Interviewer: A tryptophan sits on a strand at this site on N-acetylmuramoyl-L-alanine amidase from Clostridium, facing a 63-residue minibinder.

The target sequence is: MKNIDEQFISYNRAVRSYIPVYIVIHDTGDPGASAQNEHDYFAGGNRNASADFFIDSDSIIQIIDTDTYYSWHCGDGKGEYGITNSNSLGIEMCLEADGKPSEDTVMNTVDLTRYLMNKYDIGINNVVRHYDASRKICPNSFCDNNWSRWYDFKDKLCSFTIRGEWRLENNKWWYKHEDGSCTRNGWEKINGSWYLFDGDGWMLYNWKKSGGKWYYLGNLEDGSMKSGWLLQNNNWYYLGDEGDGAMKTDWQKIDGEWYYFNNEGIMQTGWIKYNDKDYCLYSNGAMIRNCELYGYRFMEDGMAIKI

The starting binder is: MTLKEIIQKLLESGEITESQYKSAMKLAEELGKATDEDVKKMEAYLENKLYDNLLDLLEKVIN

This is the structural model for those sequences.
């Protein structure tokens, strides 16, 4: 996260009697104006409006000391919505010349919002739009396609900015989230790889069954879910495509070739019988088809007919 | 030879399929932990067509 540049102003604020319990997201409506431009405007006199933070691609500027004062960013919604200046924090995304926040501005806003959620103990359901406080269409840059960019923003708050670190205790791994929590009895994607955790939060490894399917999670020092072809004890297994990981059984078509896996997931070779029909698999596991071998004609679907 | 060249020879000999080759090459690139001695043993297995021994050692170095 970029450093918060504290530039507190003497105007456009009131003394806070309530702790903030909402974070309200706005855009400035001022295409091409920087966070510093916005600060300078509100520092220059009475405006009957303000915000607590302005964010652009380069900076995060705090203009109100939010522990002591509240800004005039959303009003009181005529008492209809329960979100007011006095119980909330107002965050303003600056706009590029095209009237949209840059991706860097959005990511800086995600980082700041998560910081404030932690500082003030504000949950995701209390991160809202100005629209939720008063029905003003704001942030206007997020409203298209039934607020799709708003919901994308909320998703980033939940997944992208959660930081953590691996911890090792008595030869067992666990993943400590920034808030001290950890995943239990479930899967988590960490740094691009899937991991499975037991009821105490310990990383699982080797073969594990989850949701009725088998997965290979590497050794004790690894834990990451494997996909693709696995060679183990001279047996080939197929663990699906990238992101799948489930051990395959029965007939599988993989990159244009058919293979057969028994109920233990082991790739078969040689002759097999399936639904009272004969098939043969090469020593590499590929199904024999469209040829004559061993006194048989192999059809396109691999069925063998004695000739 | 390199580990990747040995895997290529397994494909050319028909001992692995194109799909198996793709997976093995990805793991060799990511793990890349075969010693010079491992590679020399694999070369000897390849030259003598001891493919079961070759696949055993390949499993060790890509896991």
């Amino acid at each position: 996260m970029k450093n918060i540049d504290e530039q507190f102003i003497s105007y456009n604020r009131a003394v806070r009697s309530y702790i903030p319990v909402y974070i309200v997201i706005h855009d400035t409506g001022d295409p091409g104006a920087s966070a510093q431009n916005e600060h300078d405007y509100f520092a220059g006199g009475n405006r009957n409006a303000s915000a607590d933070f302005f964010i652009d691609s380069d900076s995060i500027i705090q203009i109100i000391d939010t522990d002591t004062y509240y800004s005039w960013h959303c009003g009181d919604g005529k008492g209809e919505y329960g979100i007011t200046n006095s119980n909330s924090l107002g965050i303003e995304m600056c706009l590029e010349a095209d009237g949209k926040p840059s991706e860097d501005t959005v990511m800086n806003t995600v980082d700041l919002t998560r910081y404030l959620m932690n500082k003030y103990d504000i949950g995701i359901n209390n991160v809202v739009r100005h629209y939720d406080a008063s029905r003003k269409i704001c942030p206007n840059s997020f409203c298209d396609n039934n607020w799709s960019r708003w919901y994308d923003f909320k998703d980033k708050l939940c997944s992208f900015t959660i930081r953590g670190e691996w911890r090792l205790e008595n030869n067992k791994w666990w993943y400590k989230h920034e808030d001290g929590s950890c995943t239990r009895n479930g899967w988590e994607k960490i740094n691009g790889s899937w991991y499975l955790f037991d009821g105490d939060g310990w990383m699982l490894y080797n073969w594990k069954k989850s949701g009725g399917k088998w997965y290979y999670l590497g050794n004790l020092e690894d834990g990451s879910m494997k996909s693709g072809w696995l060679l183990q004890n001279n047996n080939w297994y197929y663990l699906g495509d990238e992101g799948d990981g489930a051990m395959k059984t029965d007939w599988q078509k993989i990159d244009g070739e058919w293979y057969y896996f028994n109920n233990e997931g082991i790739m078969q070779t040689g002759w097999i019988k399936y639904n009272d029909k004969d098939y043969c698999l090469y020593s590499n596991g590929a199904m024999i088809r469209n040829c004559e071998l061993y006194g048989y004609r192999f059809m396109e679907d691999g069925m063998a007919i004695k000739i | 030879m390199t580990l990747k060249e040995i895997i290529q020879k397994l494909l050319e000999s028909g001992e692995i399929t194109e799909s198996q080759y793709k997976s093995a090459m990805k793991l060799a690139e990511e793990l890349g932990k075969a010693t010079d001695e491992d590679v020399k043993k694999m070369e000897a297995y390849l030259e003598n067509k001891l493919y079961d021994n070759l696949l055993d050692l390949l499993e060790k170095v890509i896991n």

How do they meet?

Designer: Every structure and outcome here is a computed prediction, with no binding measurements behind it. The binder's helix 2 lies against that tryptophan, Trp229, the preceding loop meets target Asn284, and helix 4 runs along target Leu231 to Asn234. Each step starts from the working design, the best so far.

Interviewer: Does D52L reduce affinity for the target?

Designer: Yes, predicted affinity falls sharply. Binder Asp52, in helix 4, only grazes target Asn234, yet with leucine the binder cannot be placed reliably. So faint a contact doesn't explain the loss.

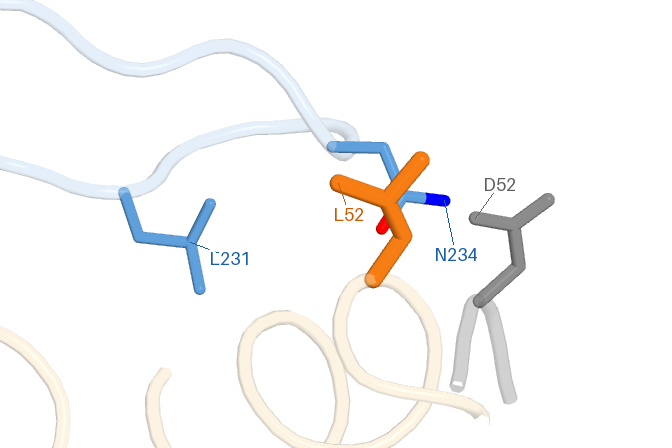
D52L overlaid on the earlier pose, with the old side chain gray, the new one orange, and target Leu231 and Asn234 blue. Here and below, any dashes link polar atoms that lie close in one sampled model; the text goes by what most predictions agree on, which may be fewer bonds.

Interviewer: Does D56Y hurt or help?

Designer: It hurts predicted binding badly. Binder Asp56, in helix 4, hydrogen-bonds to target Asn234, while the variant has no dependable placement. The bulky ring may not fit among these particular neighbours.

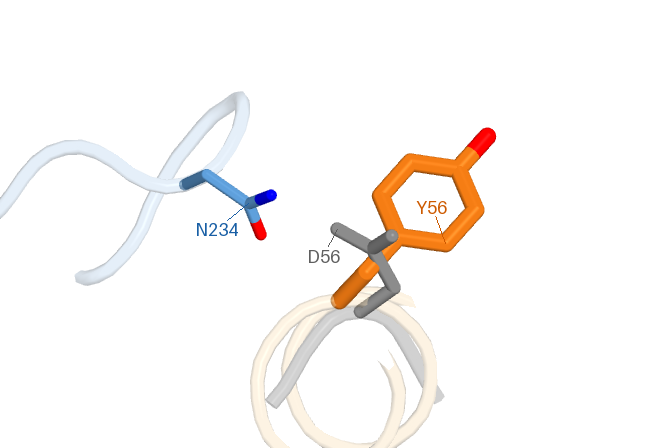
D56Y beside target Asn234.

Interviewer: Does binding survive Q20F intact?

Designer: No, it is predicted to weaken greatly. Binder Gln20, in helix 2, rests against target Trp229 and Trp236 and hydrogen-bonds to the Asn284 backbone. Phenylalanine cannot make that bond, which may be why the binder's position becomes uncertain.

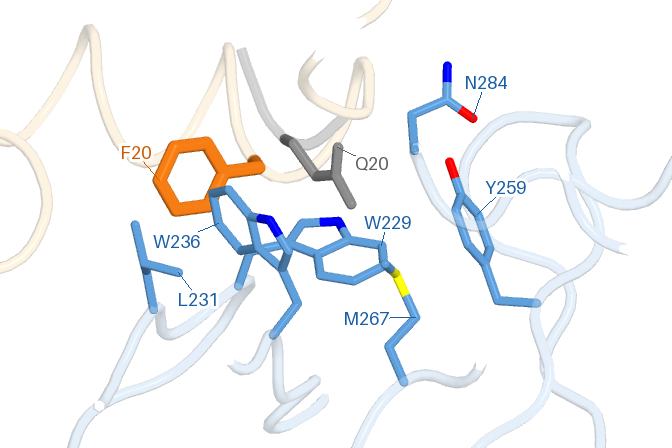
Q20F overlaid on the earlier pose, among target Trp229, Trp236 and Asn284.

Interviewer: Do Q20L and E59L together hurt binding?

Designer: Yes, severely in the model, which finds no convincing arrangement. Binder Glu59, in helix 4, lies against target Leu231 and Gln232 and bonds to the Asn233 backbone. Leucine side chains can replace neither its hydrogen bond nor Gln20's, so either substitution could be responsible.

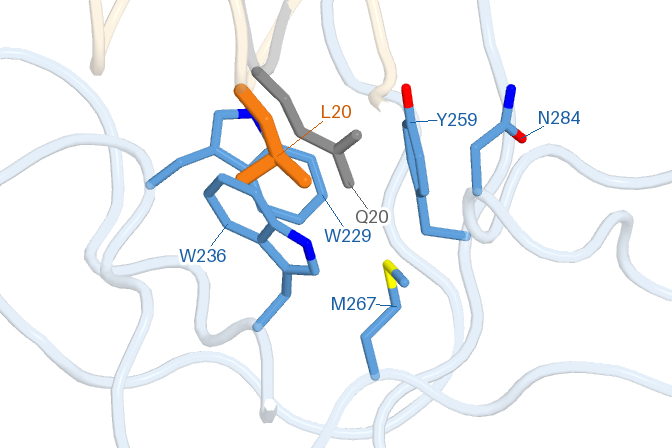
Q20L overlaid on the earlier pose, near target Trp229, Trp236 and Asn284.

Interviewer: Might I16V be expected to bind more poorly?

Designer: Yes, poorer binding is expected. Ile16, in the binder's loop, only brushes target Trp236 and Asn284, but the smaller valine leaves the docking uncertain. The contacts offer no clear reason.

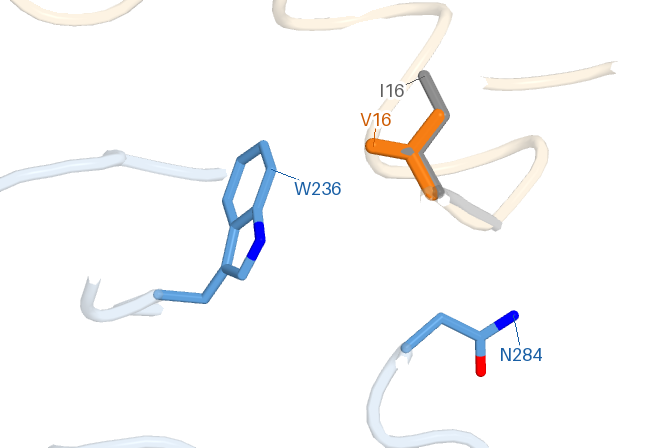
I16V near target Trp236 and Asn284.

Interviewer: Is Q20Y bad news for binding?

Designer: Yes, the prediction is far worse, with no trustworthy placement. Tyrosine can hydrogen-bond, but its hydroxyl tips a rigid ring and probably cannot meet the target's Asn284 backbone as glutamine's amide does.

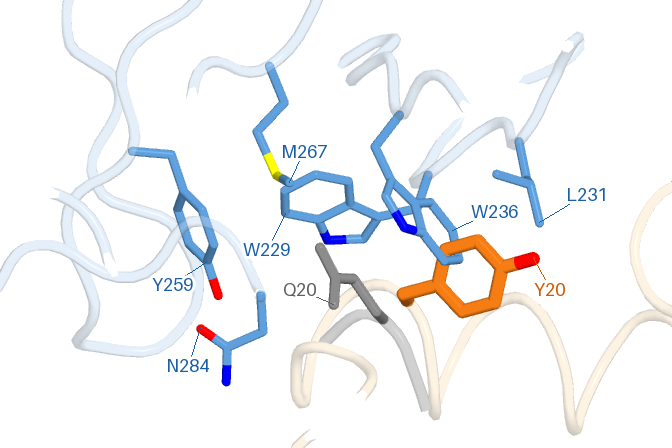
Q20Y overlaid on the earlier pose, among target Trp229, Trp236 and Asn284.

Interviewer: Does E59S reduce affinity?

Designer: No, it raises predicted affinity and enters the working design. Serine keeps contact with target Leu231 but gives up Gln232 and the Asn233 backbone bond. Binder Asp56 also loses its bond to Asn234, and binder Ser19 its packing against Trp229. These losses don't explain the gain, though a small residue may fit more easily.

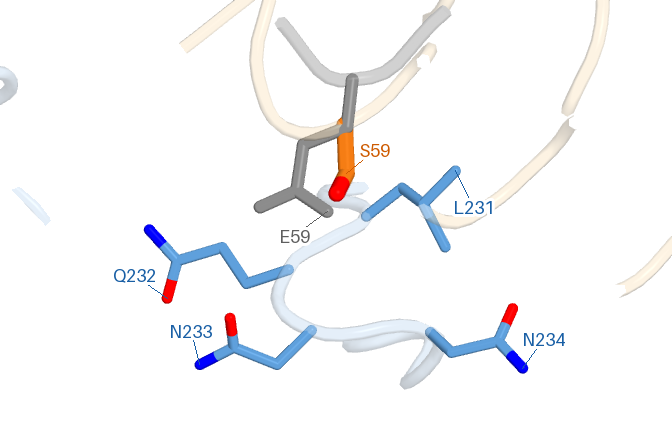
E59S beside target Leu231, Gln232, Asn233 and Asn234.

Interviewer: Do S19I and S23I together hurt or help?

Designer: They hurt modelled binding greatly, leaving no reliable pose. Both helix 2 serines hydrogen-bond to target Trp229, Ser23 to its backbone. Isoleucines remove those hydroxyls and may crowd the tryptophan.

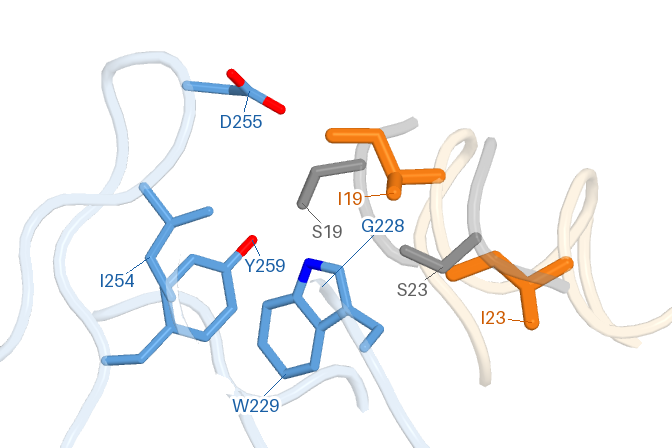
S19I and S23I near target Trp229 and Asp255.

Interviewer: Does binding survive L27Q, A44E, L55F and D56Y intact?

Designer: Yes, and it is predicted to improve, so all four carry forward. In helix 2, Leu27 hardly reached target Trp229, whereas Gln27 bonds to its backbone. In helix 4, Phe55 keeps leucine's contact with target Leu231, and Tyr56 rests on Asn233 and bonds through its own backbone to Asn234, both of which Asp56 only grazed. Position 44, in helix 3, makes no lasting contact either way.

Binder Leu58, Ser59 and Lys60 gain contacts too. No single substitution can take the credit, but D56Y fared badly alone, so its effect seems to depend on context.

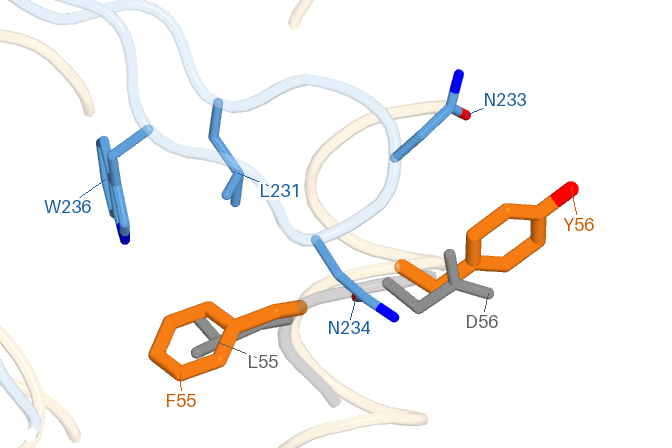
L55F and D56Y near target Leu231, Asn233 and Asn234.

Interviewer: Do E15H and Q27M hurt binding?

Designer: Yes, the computed loss is large. Binder loop position 15 scarcely meets the target with either side chain, while methionine loses Gln27's bond to the target's Trp229 backbone. The binder shifts, and its Phe55 and Tyr56 lose their packing, so that bond may help hold it in register.

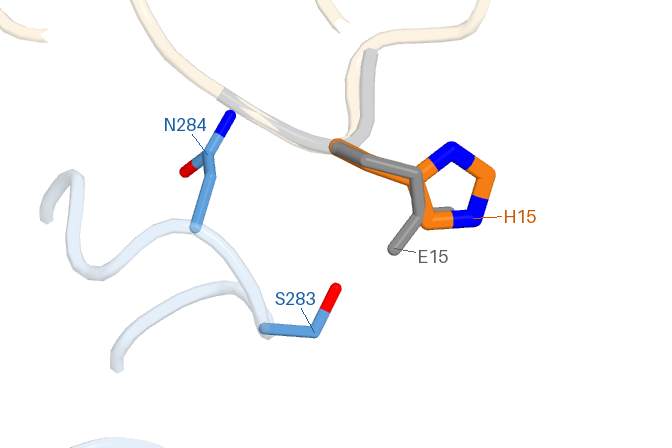
E15H near target Ser283 and Asn284.

Interviewer: Might a variant with Q20N, K22Y, D52N and S59L bind more poorly?

Designer: Yes, much poorer binding is expected, and its placement is unresolved. Asn20 may be too short to reach the target's Asn284 backbone, Tyr22 cannot keep Lys22's salt bridge from helix 2 to target Asp255, and Leu59 may crowd serine's spot by target Asn233. Binder Asp52 had little contact to lose.

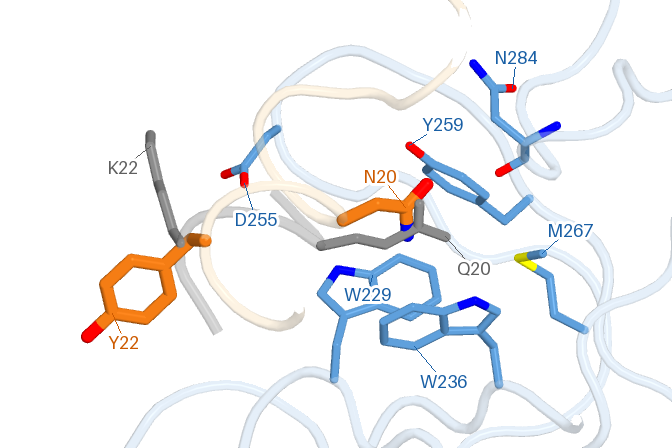
Q20N and K22Y near target Trp229, Asp255 and Asn284.

Interviewer: Are Q20P, K22Q, A24L and L31Y, all in helix 2, bad news?

Designer: Yes, predicted binding drops steeply. Pro20 still touches target Trp229 and Trp236 but loses the Asn284 bond, and Gln22 loses the salt bridge. Leu24 newly reaches target Trp236 and Tyr31 bonds to target Lys226, apparently without compensating. Proline may also strain the helix.

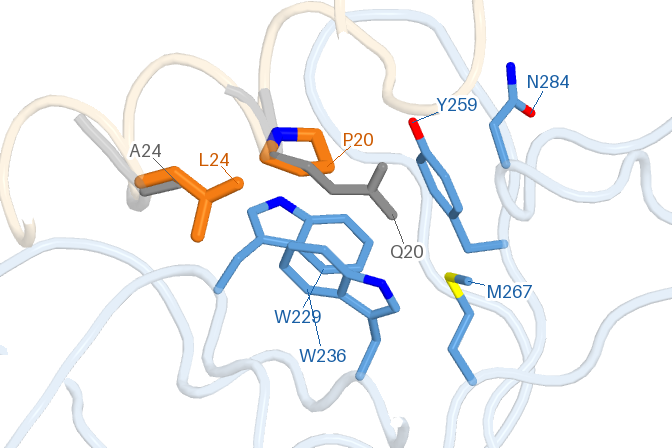
Q20P and A24L near target Trp229, Trp236 and Asn284.

Interviewer: Do T17I, S23A, F55W and N63Q reduce affinity?

Designer: Yes, predicted affinity is much lower. In the binder's loop, Ile17 touches target Trp229 and Asn284 but lacks threonine's bond to Tyr259. Binder Ala23 loses the bond to the Trp229 backbone, as does Gln27. Binder Trp55 adds contact with Trp236, and terminal Gln63 bonds to Asn233 instead of Leu231's backbone. The added packing may not repay the lost bonds along the target strand.

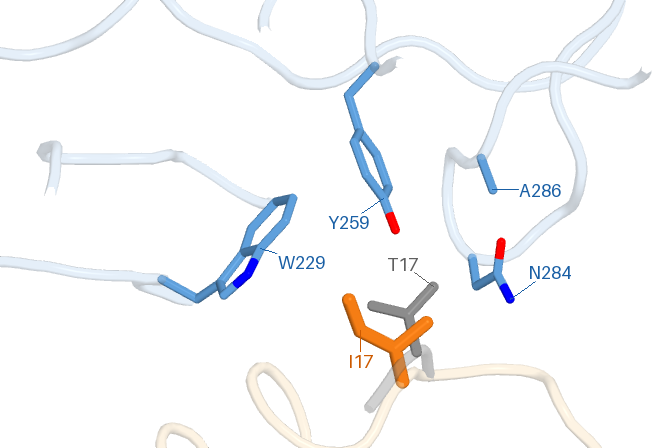
T17I near target Trp229, Tyr259 and Asn284.

Interviewer: Do L31Y and Y56S hurt or help?

Designer: They help predicted binding greatly, and both join the working design. Binder Leu31 only skimmed target loop residues Asp222 and Lys226; Tyr31 lies against both and hydrogen-bonds to Asp222. Ser56 gives up tyrosine's contacts and merely brushes target Asn234.

Binder Gln27 now meets target Leu230 and the Leu231 backbone, binder Glu15 bonds to Ser283, and binder Thr17 leaves Tyr259. Tyr31's reach and hydroxyl plausibly contribute, but neither substitution appears alone.

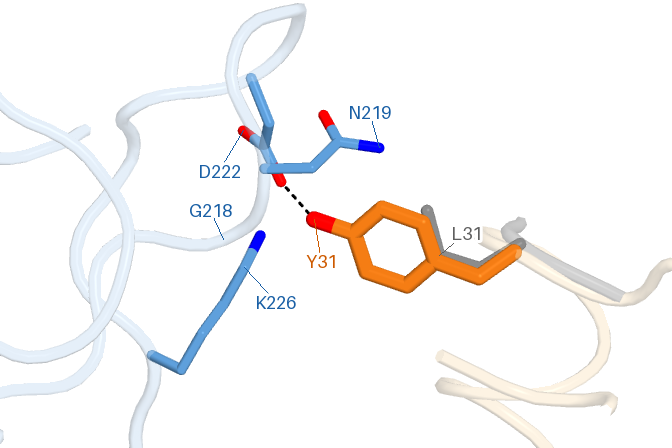
L31Y near target Asp222 and Lys226, with the old binder overlaid on the new pose.

Interviewer: Does binding survive G14Y, Q20F, Y31K and S59N intact?

Designer: No, modelled binding weakens drastically, with no credible docking. Binder Gly14 bonds through its backbone to target Asn284, in a loop shape tyrosine may resist. The binder also loses Tyr31's ring and Gln20's amide, and gains bulk at 59. Q20F was already damaging alone.

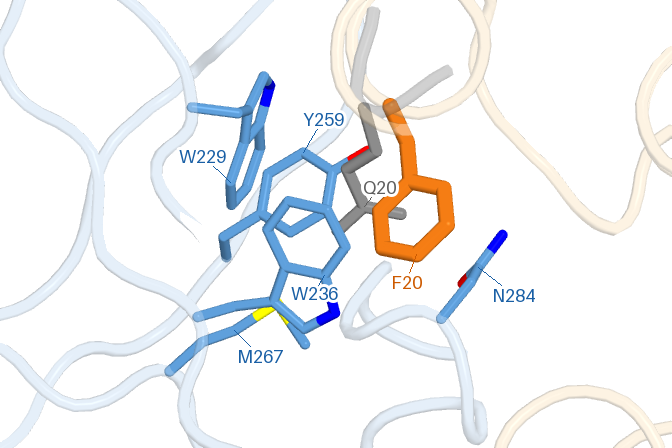
Q20F among target Trp229, Trp236 and Asn284.

Interviewer: Do Q20F, S23M, Y31L and S59E hurt binding?

Designer: Yes, heavily in the prediction, and the binder's position is unclear. The first three remove side chains that bond to target Asn284, Trp229 and Asp222, respectively. S59E restores the less favored glutamate where serine bonds to the target's Asn234 backbone. Their effects can't be separated.

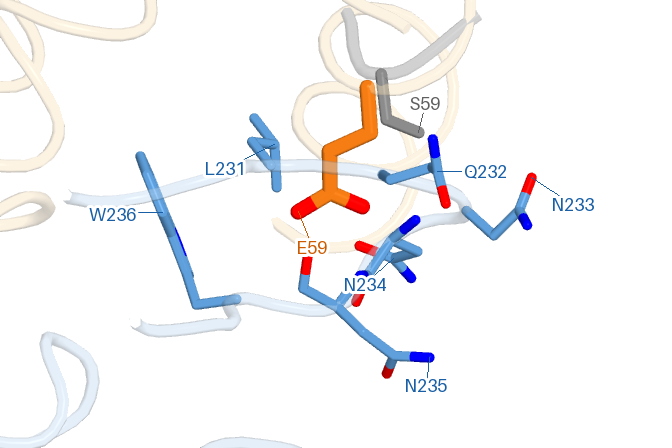
S59E overlaid on the earlier pose, beside target Leu231, Gln232, Asn233 and Asn234.

Interviewer: Which design comes out best overall?

Designer: The one carrying L27Q, L31Y, A44E, L55F, D56S and E59S relative to the start. It is predicted to bind far better, with a confidently modelled interface.

Its sequence is: MTLKEIIQKLLESGEITESQYKSAMKQAEEYGKATDEDVKKMEEYLENKLYDNLFSLLSKVIN

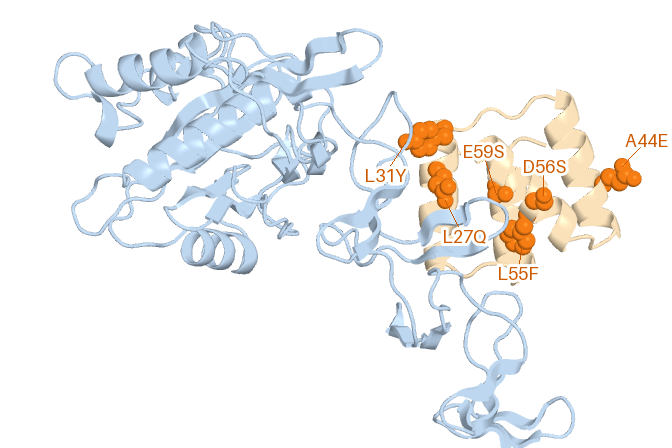
The final complex, with the target pale blue, the binder pale orange, and side chains that differ from the start as orange spheres.

Interviewer: What does this target want from a binder?

Designer: The predictions favor hydrogen bonds to its backbone, with packing around them. In helix 2, that means glutamine at 20, against target Trp229 and Trp236 and bonded to Asn284, and small hydroxyl side chains at 19 and 23 for Trp229. Glutamine at 27 and tyrosine at 31, reaching target Leu231 and Asp222 respectively, are favored too, though only within combinations.

In helix 4, the favored design gathers hydrophobic Phe55, Leu58 and Ile62 around target Leu231, with a small serine at 59, while position 56 seems to depend on context. The predictions argue against replacing binder Gln20, shortening Ile16, or trading the interface serines for hydrophobic side chains, even beside the target's tryptophans.